The target is sulfite reductase from Desulfobulbaceae, possibly a single domain of it.

Target sequence: MASIEYGGSSFSVDEDGFLTNGMEEWNEQWVEYVKSEEGITDMTDEHWKVINALQDYYKKNGIAPMVRILSKTTGFPLKRIYELFPSGPGKGACKMAGLPKPTGCV

Starting nanobody, numbered sequentially along the chain: QVQLVESGGGLVQAGDSLRLSCAASGRDFSRHNMGWFRQALGKEREFVAVISGNGAAKYYTDSVKGRFTISRDNAKNTVYLQMNSLKPEDTAVYYCARSDETSIVAFSRVENIDYWGQGTQVTVSS

Modelled complex:
């Protein structure tokens, strides 16, 4: 089990950099860390719409949504999600949202 | 062209401290993850520590966490490894490394390292 130190915080991550304890460890410093990795200059309402949709779906269903469901819920086509999160809905958005490494969002 | 030159290795006793330095040449030093690997005699090269380009994120192998501190000085193009409470098990050649991967966790995999230094020997006697 590995941990990342960022901004005075310590985060437990798996071998792919996803939060091991999921949303229990999730906070604004985690968002800032992943934002830095993604090269995102500013978080926008559109970014937060994607994050909130992922977290809400996960809280209800115990798994990450498939990309088609995420796209329908947010109203954003997959291309737009990649523009918002350069690493994509899985390695970018799901990671930033504090979800475990998804099989459907990759 | 990127070149990495380590210094600061030596022979010390268990419980001592050492500070390794890695002087980097080349462009865009502050944009790249930098870190350290080590290789003990008869073993494979293993990850020790990494620091992100702006210095804000750090990641350590479990066996050195709490004892080693990685830092960088982007004005001097230098990465440091402060090694405290040294143990005989820390004896190894220490290599400075640079990765062009953006993920700090990806640095821990040797295949993701793009540039290596020549290495500096650290020997910890009991």
């Amino acid at each position: 089990m590995a941990s990342i130190e960022y901004g005075g915080s310590s985060f437990s991550v798996d071998e792919d950099g996803f939060l091991t304890n999921g949303m229990e460890e999730w906070n604004e410093q985690w968002v800032e860390y992943v934002k830095s990795e993604e090269g995102i200059t500013d978080m926008t309402d559109e970014h937060w719409k994607v994050i909130n949709a992922l977290q809400d779906y996960y809280k209800k269903n115990g798994i990450a949504p498939m990309v088609r469901i995420l796209s329908k819920t947010t109203g954003f086509p997959l291309k737009r999600i990649y523009e918002l999160f350069p690493s994509g809905p899985g390695k970018g958005a799901c990671k930033m949202a504090g979800l475990p490494k998804p099989t459907g969002c990759v | 062209q990127v070149q990495l030159v380590e210094s600061g290795g030596g022979l010390v006793q268990a419980g001592d401290s050492l500070r390794l330095s890695c002087a980097a040449s080349g462009r865009d030093f502050s944009r790249h993850n930098m870190g350290w690997f080590r290789q003990a005699l008869g073993k494979e090269r293993e990850f020790v520590a990494v620091i992100s380009g702006n210095g804000a994120a750090k990641y350590y192998t479990d066996s050195v966490k709490g004892r080693f501190t990685i830092s960088r000085d982007n004005a001097k193009n230098t990465v440091y490894l402060q090694m405290n409470s040294l143990k005989p098990e820390d004896t190894a050649v220490y290599y400075c490394a640079r990765s062009d991967e953006t993920s700090i966790v990806a640095f821990s995999r040797v295949e993701n390292i793009d540039y290596w230094g020549q290495g500096t020997q650290v020997t910890v006697s009991s």

Every structure and binding verdict here comes from computation rather than experiment.

## Variant 1: position 104

What does p.Ile104Ser, in the binder's CDR3, do to binding?

Prediction: It is very harmful. The original isoleucine rests against target Ile4 and Tyr33 and has a backbone hydrogen bond with target Glu37. With serine, the model cannot place the binder reliably. A small polar side chain probably cannot cover this hydrophobic patch.

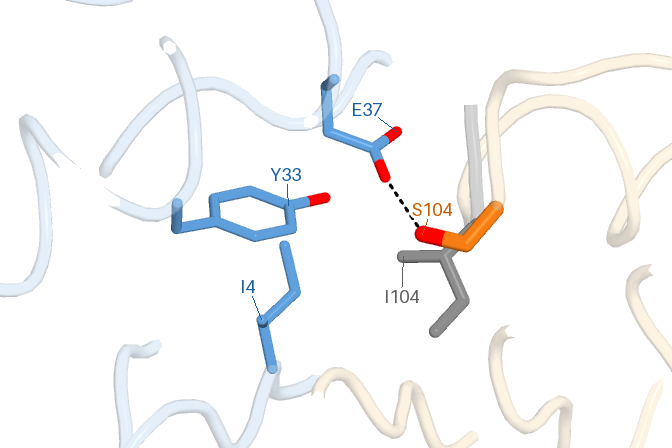
p.Ile104Ser near target Ile4, Tyr33 and Glu37, with the old side chain gray, the new one orange and target residues blue. Only one of the repeated predictions is pictured each time, with dashes for its possible hydrogen bonds; the discussion ignores those that don't recur across predictions.

## Variant 2: position 104

How does p.Ile104Met compare with the starting design?

Prediction: It is harmless, but brings no gain. Methionine keeps the contacts with target Tyr33 and Glu37 and loses target Ile4, while binder Val105 reaches target Glu15. Another sizeable nonpolar side chain seems an adequate substitute. The starting design stays.

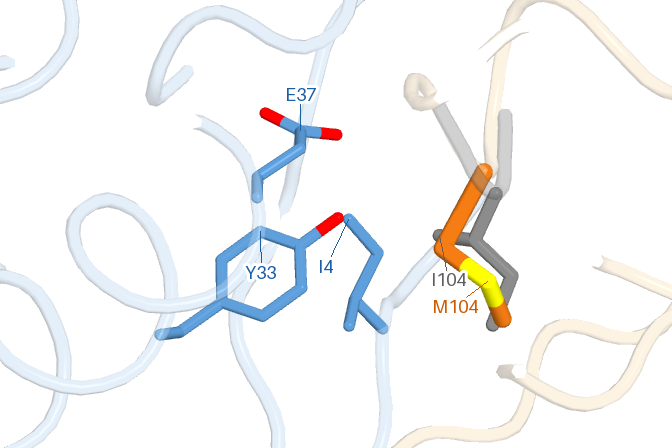
p.Ile104Met with target Ile4, Tyr33 and Glu37.

## Variant 3: positions 59 and 105

What happens with p.Tyr59Ile/p.Val105Ile, in CDR2 and CDR3?

Prediction: The pair improves binding and becomes the best design so far. Binder residue 59 shifts from target Ala2 and Ser3 to the hydrophobic Ile4, while binder residue 105 leaves that isoleucine and keeps target Gly17.

Binder Tyr60 gains a backbone-to-backbone hydrogen bond with target Ser3, binder Lys65 lies against the same serine, and binder Ala57 meets target Tyr6. Binder Arg109 loses its hydrogen bond to the target's Glu15 backbone. A closer fit along the target's first strand may explain the gain, though this variant alone cannot credit either mutation.

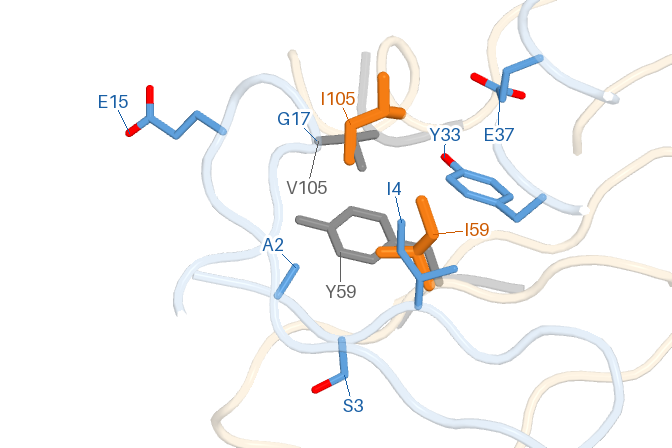
p.Tyr59Ile/p.Val105Ile with target residues including Ser3, Ile4 and Gly17.

## Variant 4: position 103

How does the new best design respond to p.Ser103Gly in CDR3?

Prediction: The variant is a poorer binder. Serine forms a hydrogen bond with Glu37 on a target helix, which glycine only grazes. Losing the hydroxyl, and perhaps loosening the loop, could account for the drop.

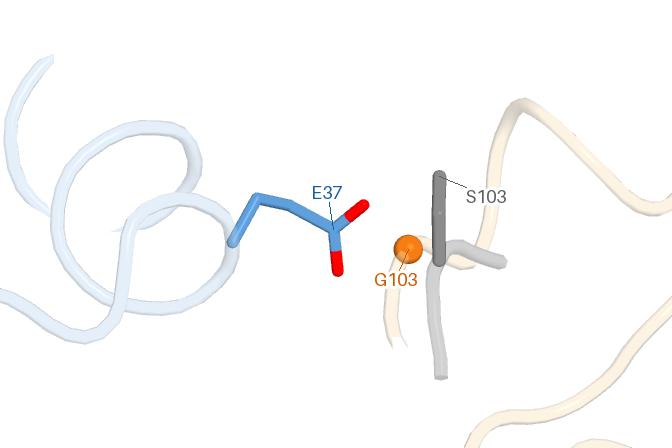
p.Ser103Gly beside target Glu37.

## Variant 5: position 109

What is the effect of p.Arg109Ser, further along CDR3?

Prediction: Binding is impaired. Arginine forms a salt bridge with Asp16 in an acidic target loop, whereas serine finds no lasting partner. Binder Ala57 also loses target Tyr6. A long, positive side chain appears well matched to this loop.

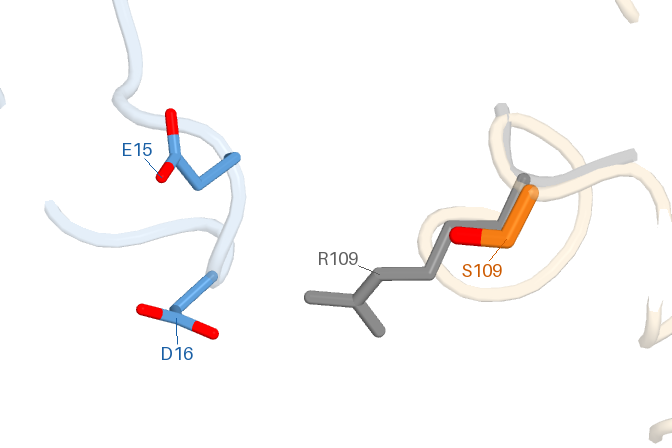
p.Arg109Ser with target Glu15 and Asp16.

## Variant 6: position 105

What if p.Ile105Val restores the original residue while binder Ile59 remains?

Prediction: The reversal is harmless. Valine touches target Ile4 and Glu15 instead of Gly17, and binder Ala57, Tyr60 and Asp62 lose contacts with target Tyr6, Ser3 and Met1, respectively. That these changes cost nothing overall suggests binder Ile59 supplies most of the gain in variant 3. The best design so far keeps Ile105.

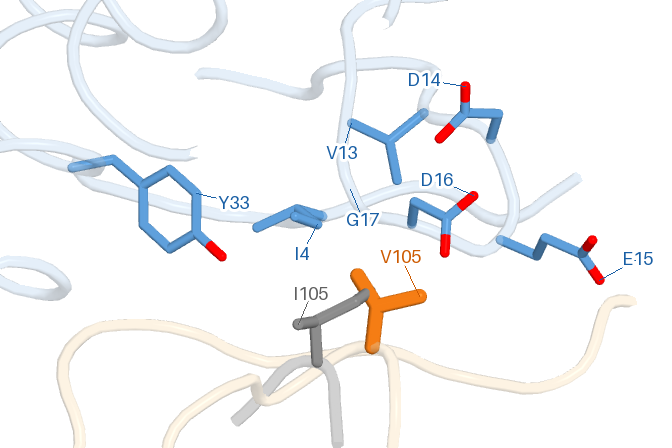
p.Ile105Val with target residues including Ile4, Glu15 and Gly17.

## Variant 7: position 104

How does p.Ile104Met fare alongside binder Ile59 and Ile105?

Prediction: Here it is helpful, and it is carried forward. The backbone hydrogen bond with target Glu37 survives, and the side chain lies against that glutamate instead of target Tyr33. Flexible methionine may fit better now that binder Ile59 covers target Ile4. The contrast with variant 2 shows that a mutation's predicted value depends on the residues around it.

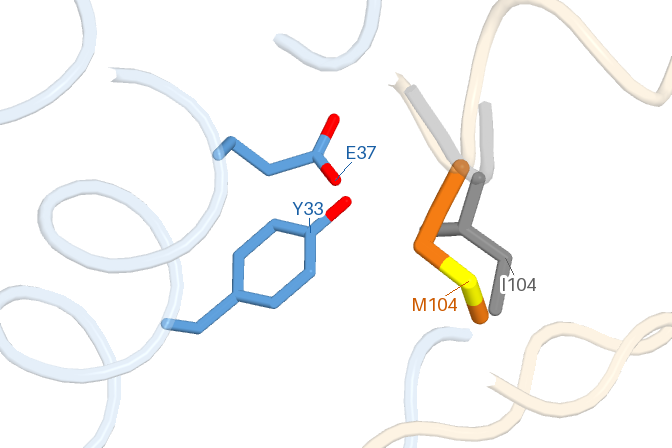
p.Ile104Met with target Tyr33 and Glu37.

## Variant 8: position 56

Does p.Ala56Asn, in CDR2, change the picture?

Prediction: It is neutral and is not kept. Alanine sits against target Tyr6, while the larger, polar asparagine merely brushes target Glu5, Tyr6 and Gly7. Binder Ile105 gains a backbone hydrogen bond with target Glu37, and binder Ala57 loses target Tyr33. These changes may offset one another.

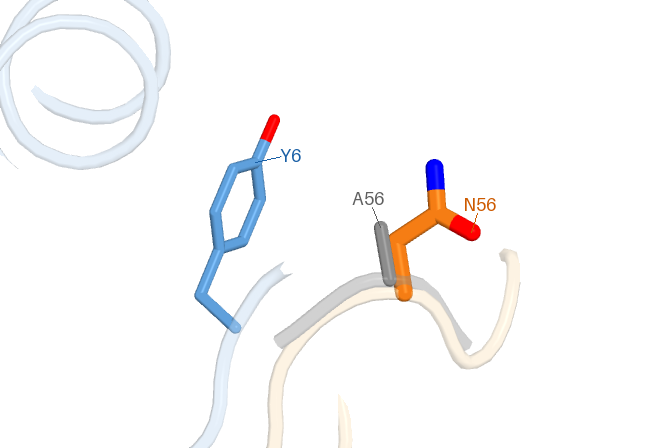
p.Ala56Asn beside target Tyr6.

## Variant 9: position 103

What does a negative charge, introduced by p.Ser103Glu, do?

Prediction: This is a better binder, and it becomes the best design so far. The serine's hydrogen bond with target Glu37 gives way to a salt bridge with target Lys95. Glutamate is apparently long enough to reach a positive partner in an otherwise acidic neighborhood.

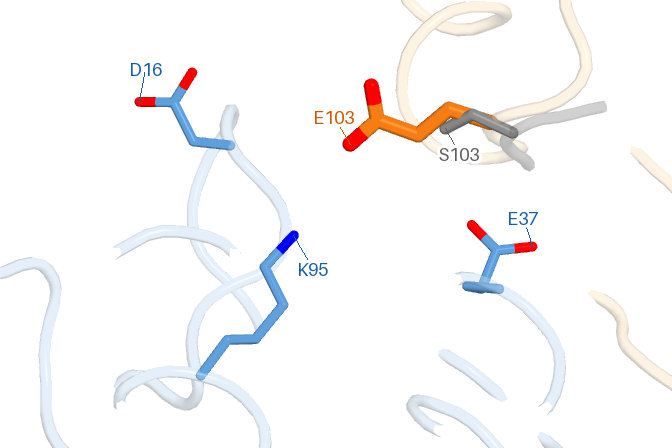
p.Ser103Glu with target Asp16, Glu37 and Lys95.

## Variant 10: position 105

How does the design take an aromatic ring, through p.Ile105Tyr?

Prediction: The variant is much less likely to bind. Isoleucine now lies against target Asp16 and Gly17, and so does tyrosine, so the contacts do not explain the drop. The bulky ring may fit poorly against this loop.

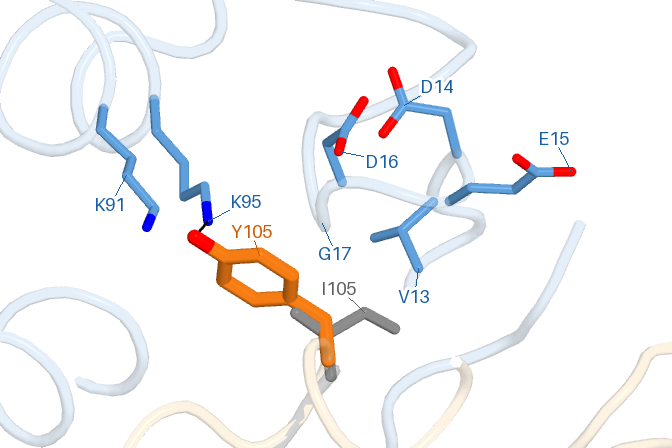
p.Ile105Tyr with target residues including Asp16 and Gly17.

## Variant 11: position 102

What comes of p.Thr102Arg, in CDR3?

Prediction: It leaves binding essentially unchanged. Threonine has only a glancing contact with target Glu37. Arginine skims target Ser36, Glu37 and Gly39 without forming a salt bridge, which suggests that being near an opposite charge is not enough. Threonine stays.

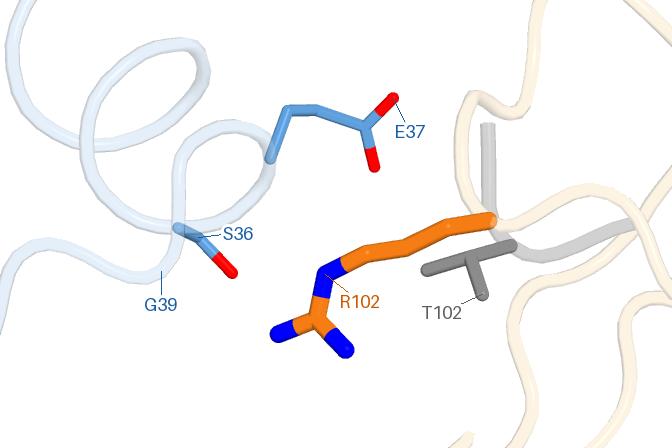
p.Thr102Arg with target Ser36, Glu37 and Gly39.

## Variant 12: position 59

How does p.Ile59Thr, which keeps a branched side chain but adds a hydroxyl, affect binding?

Prediction: It impairs binding severely. Threonine trades the contact with target Ile4 for a hydrogen bond to the target's Ser3 backbone. Binder Tyr60 and Asp62 lose their hydrogen bonds with that serine, and binder Lys65 parts from it too, although binder Ile105 gains target Glu15. Hydrophobic contact at position 59 seems to hold the adjoining framework in place.

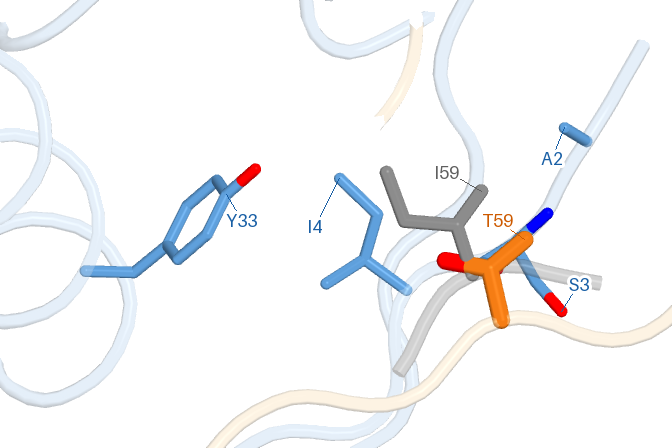
p.Ile59Thr with target Ala2, Ser3, Ile4 and Tyr33.

## Variant 13: position 105

What about a polar amide, as in p.Ile105Gln?

Prediction: The result is a far poorer binder. Glutamine stays against target Gly17 but loses target Asp16 and gains no hydrogen bond. Placing a polar group against the target without a partner may be costly.

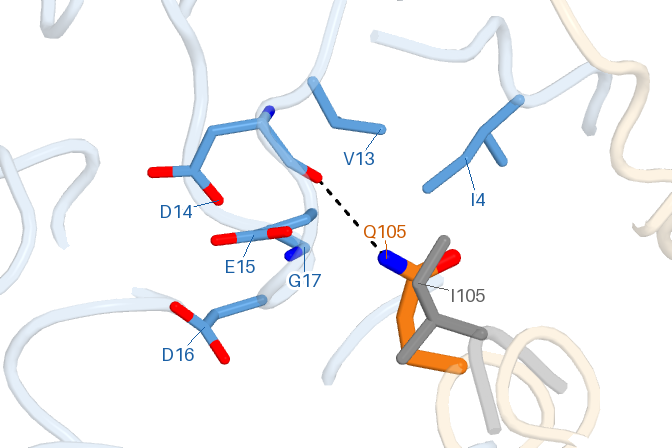
p.Ile105Gln with target residues including Asp16 and Gly17.

## Variant 14: position 105

What does p.Ile105Val do with binder Glu103 and Met104 in place?

Prediction: In this setting it is harmful, unlike in variant 6. Both side chains meet target Asp16 and Gly17, so the contacts offer no clear reason. Isoleucine's extra carbon may fill space that matters only after the neighboring CDR3 residues have changed.

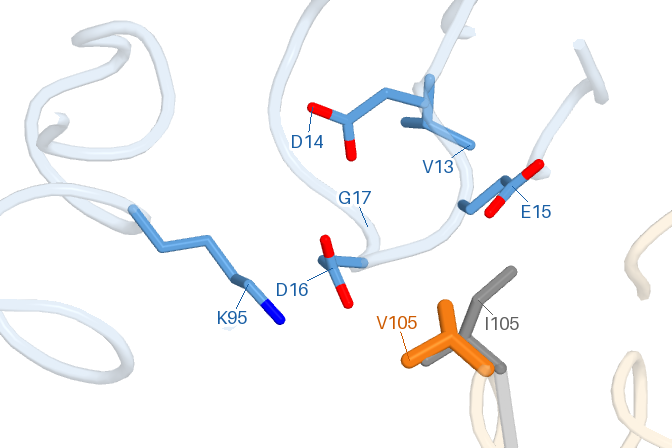
p.Ile105Val with target residues including Asp16, Gly17 and Lys95.

## Variant 15: position 59

What happens when p.Ile59Tyr brings back the starting residue?

Prediction: Binding becomes much less likely. Tyrosine touches target Ala2 instead of Ile4. Binder Tyr60 and Asp62 lose their hydrogen bonds with target Ser3, and binder Ala57 loses target Tyr6. Binder Met104 regains target Tyr33, but binder Glu103 sits near the like-charged target Glu37. As with threonine, leaving target Ile4 appears to unsettle the fit along the strand.

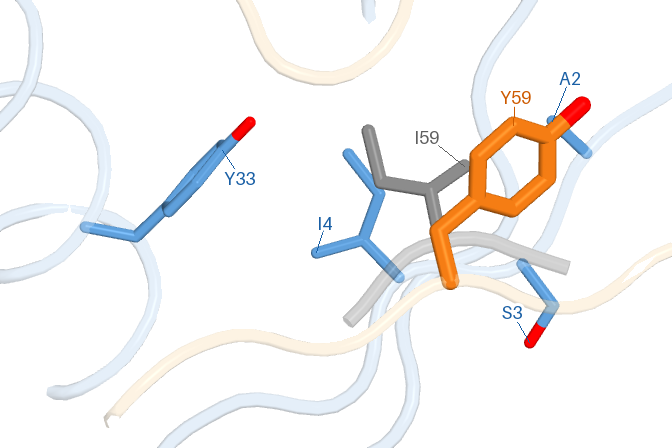
p.Ile59Tyr with target Ala2, Ser3, Ile4 and Tyr33.

## Variant 16: positions 101 and 110

How does p.Glu101Lys/p.Val110Glu, which rearranges charge in CDR3, turn out?

Prediction: The pair is harmless but no improvement, and is not kept. Neither position has a persistent target contact before or after, which probably explains the tolerance. Binder Ala57 loses target Tyr6 at no evident cost.

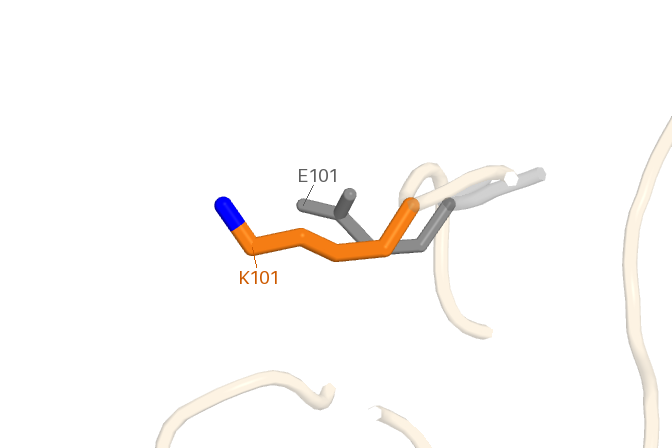
Close-up of p.Glu101Lys, with no target residue near enough to be drawn.

## Variant 17: position 103

What does p.Glu103Phe do by exchanging a charge for a ring?

Prediction: It binds about equally well. The salt bridge with target Lys95 disappears, and phenylalanine rests against target Glu37. That surface contact seems to compensate, so a negative charge is not the only option here. The best design so far keeps Glu103.

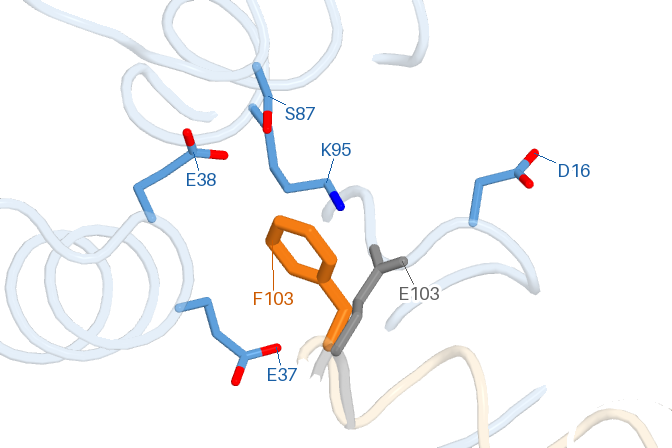
p.Glu103Phe with target residues including Glu37 and Lys95.

## Variant 18: positions 103 and 109

What is the effect of p.Glu103Asp/p.Arg109Trp?

Prediction: Together they impair binding. The shorter aspartate loses the salt bridge with target Lys95 and lies near target Glu37, where repulsion is expected. Tryptophan leans on target Glu15 but gives up the salt bridge with target Asp16. Either change, or both, could be responsible.

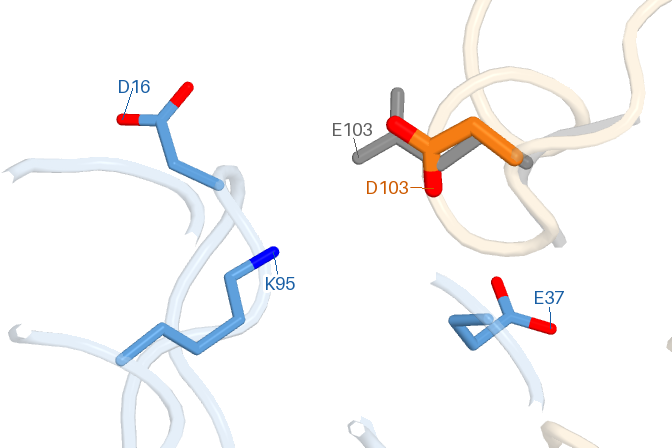
p.Glu103Asp with target Asp16, Glu37 and Lys95.

## What this target wants

The best design overall is variant 9, which carries p.Tyr59Ile/p.Ser103Glu/p.Ile104Met/p.Val105Ile relative to the start. It is a far better predicted binder than the starting nanobody, with a confidently modelled interface.

Final sequence: QVQLVESGGGLVQAGDSLRLSCAASGRDFSRHNMGWFRQALGKEREFVAVISGNGAAKIYTDSVKGRFTISRDNAKNTVYLQMNSLKPEDTAVYYCARSDETEMIAFSRVENIDYWGQGTQVTVSS

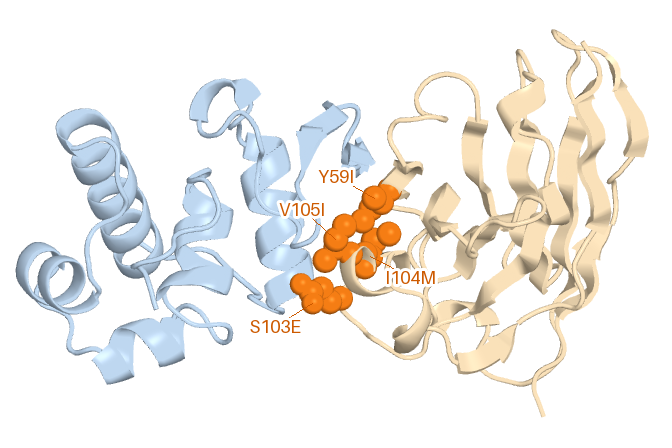
The final complex, with the target pale blue, the binder pale orange and the side chains that differ from the start as orange spheres.

Along the target's first strand, the predictions favor isoleucine at binder position 59, against target Ile4. Around it, binder Lys58 and Tyr60 pair backbones with target Glu5 and Ser3, binder Asp62 and Lys65 also engage target Ser3, and binder Ala56 and Ala57 meet target Tyr6.

In the binder's CDR3, they favor a sizeable nonpolar residue at 104, best methionine in the final setting, beside target Glu37. Position 105 prefers isoleucine against target Asp16 and Gly17, and position 109 prefers arginine paired with target Asp16. Position 103 does best with a side chain that reaches a partner, either glutamate for target Lys95 or phenylalanine for target Glu37. Binder positions 56, 101, 102 and 110 tolerate the changes tried.

The predictions argue against threonine or tyrosine at binder position 59, glycine at 103, serine at 104 or 109, and tyrosine, glutamine or, in the final setting, valine at 105. They also disfavor combining aspartate at 103 with tryptophan at 109.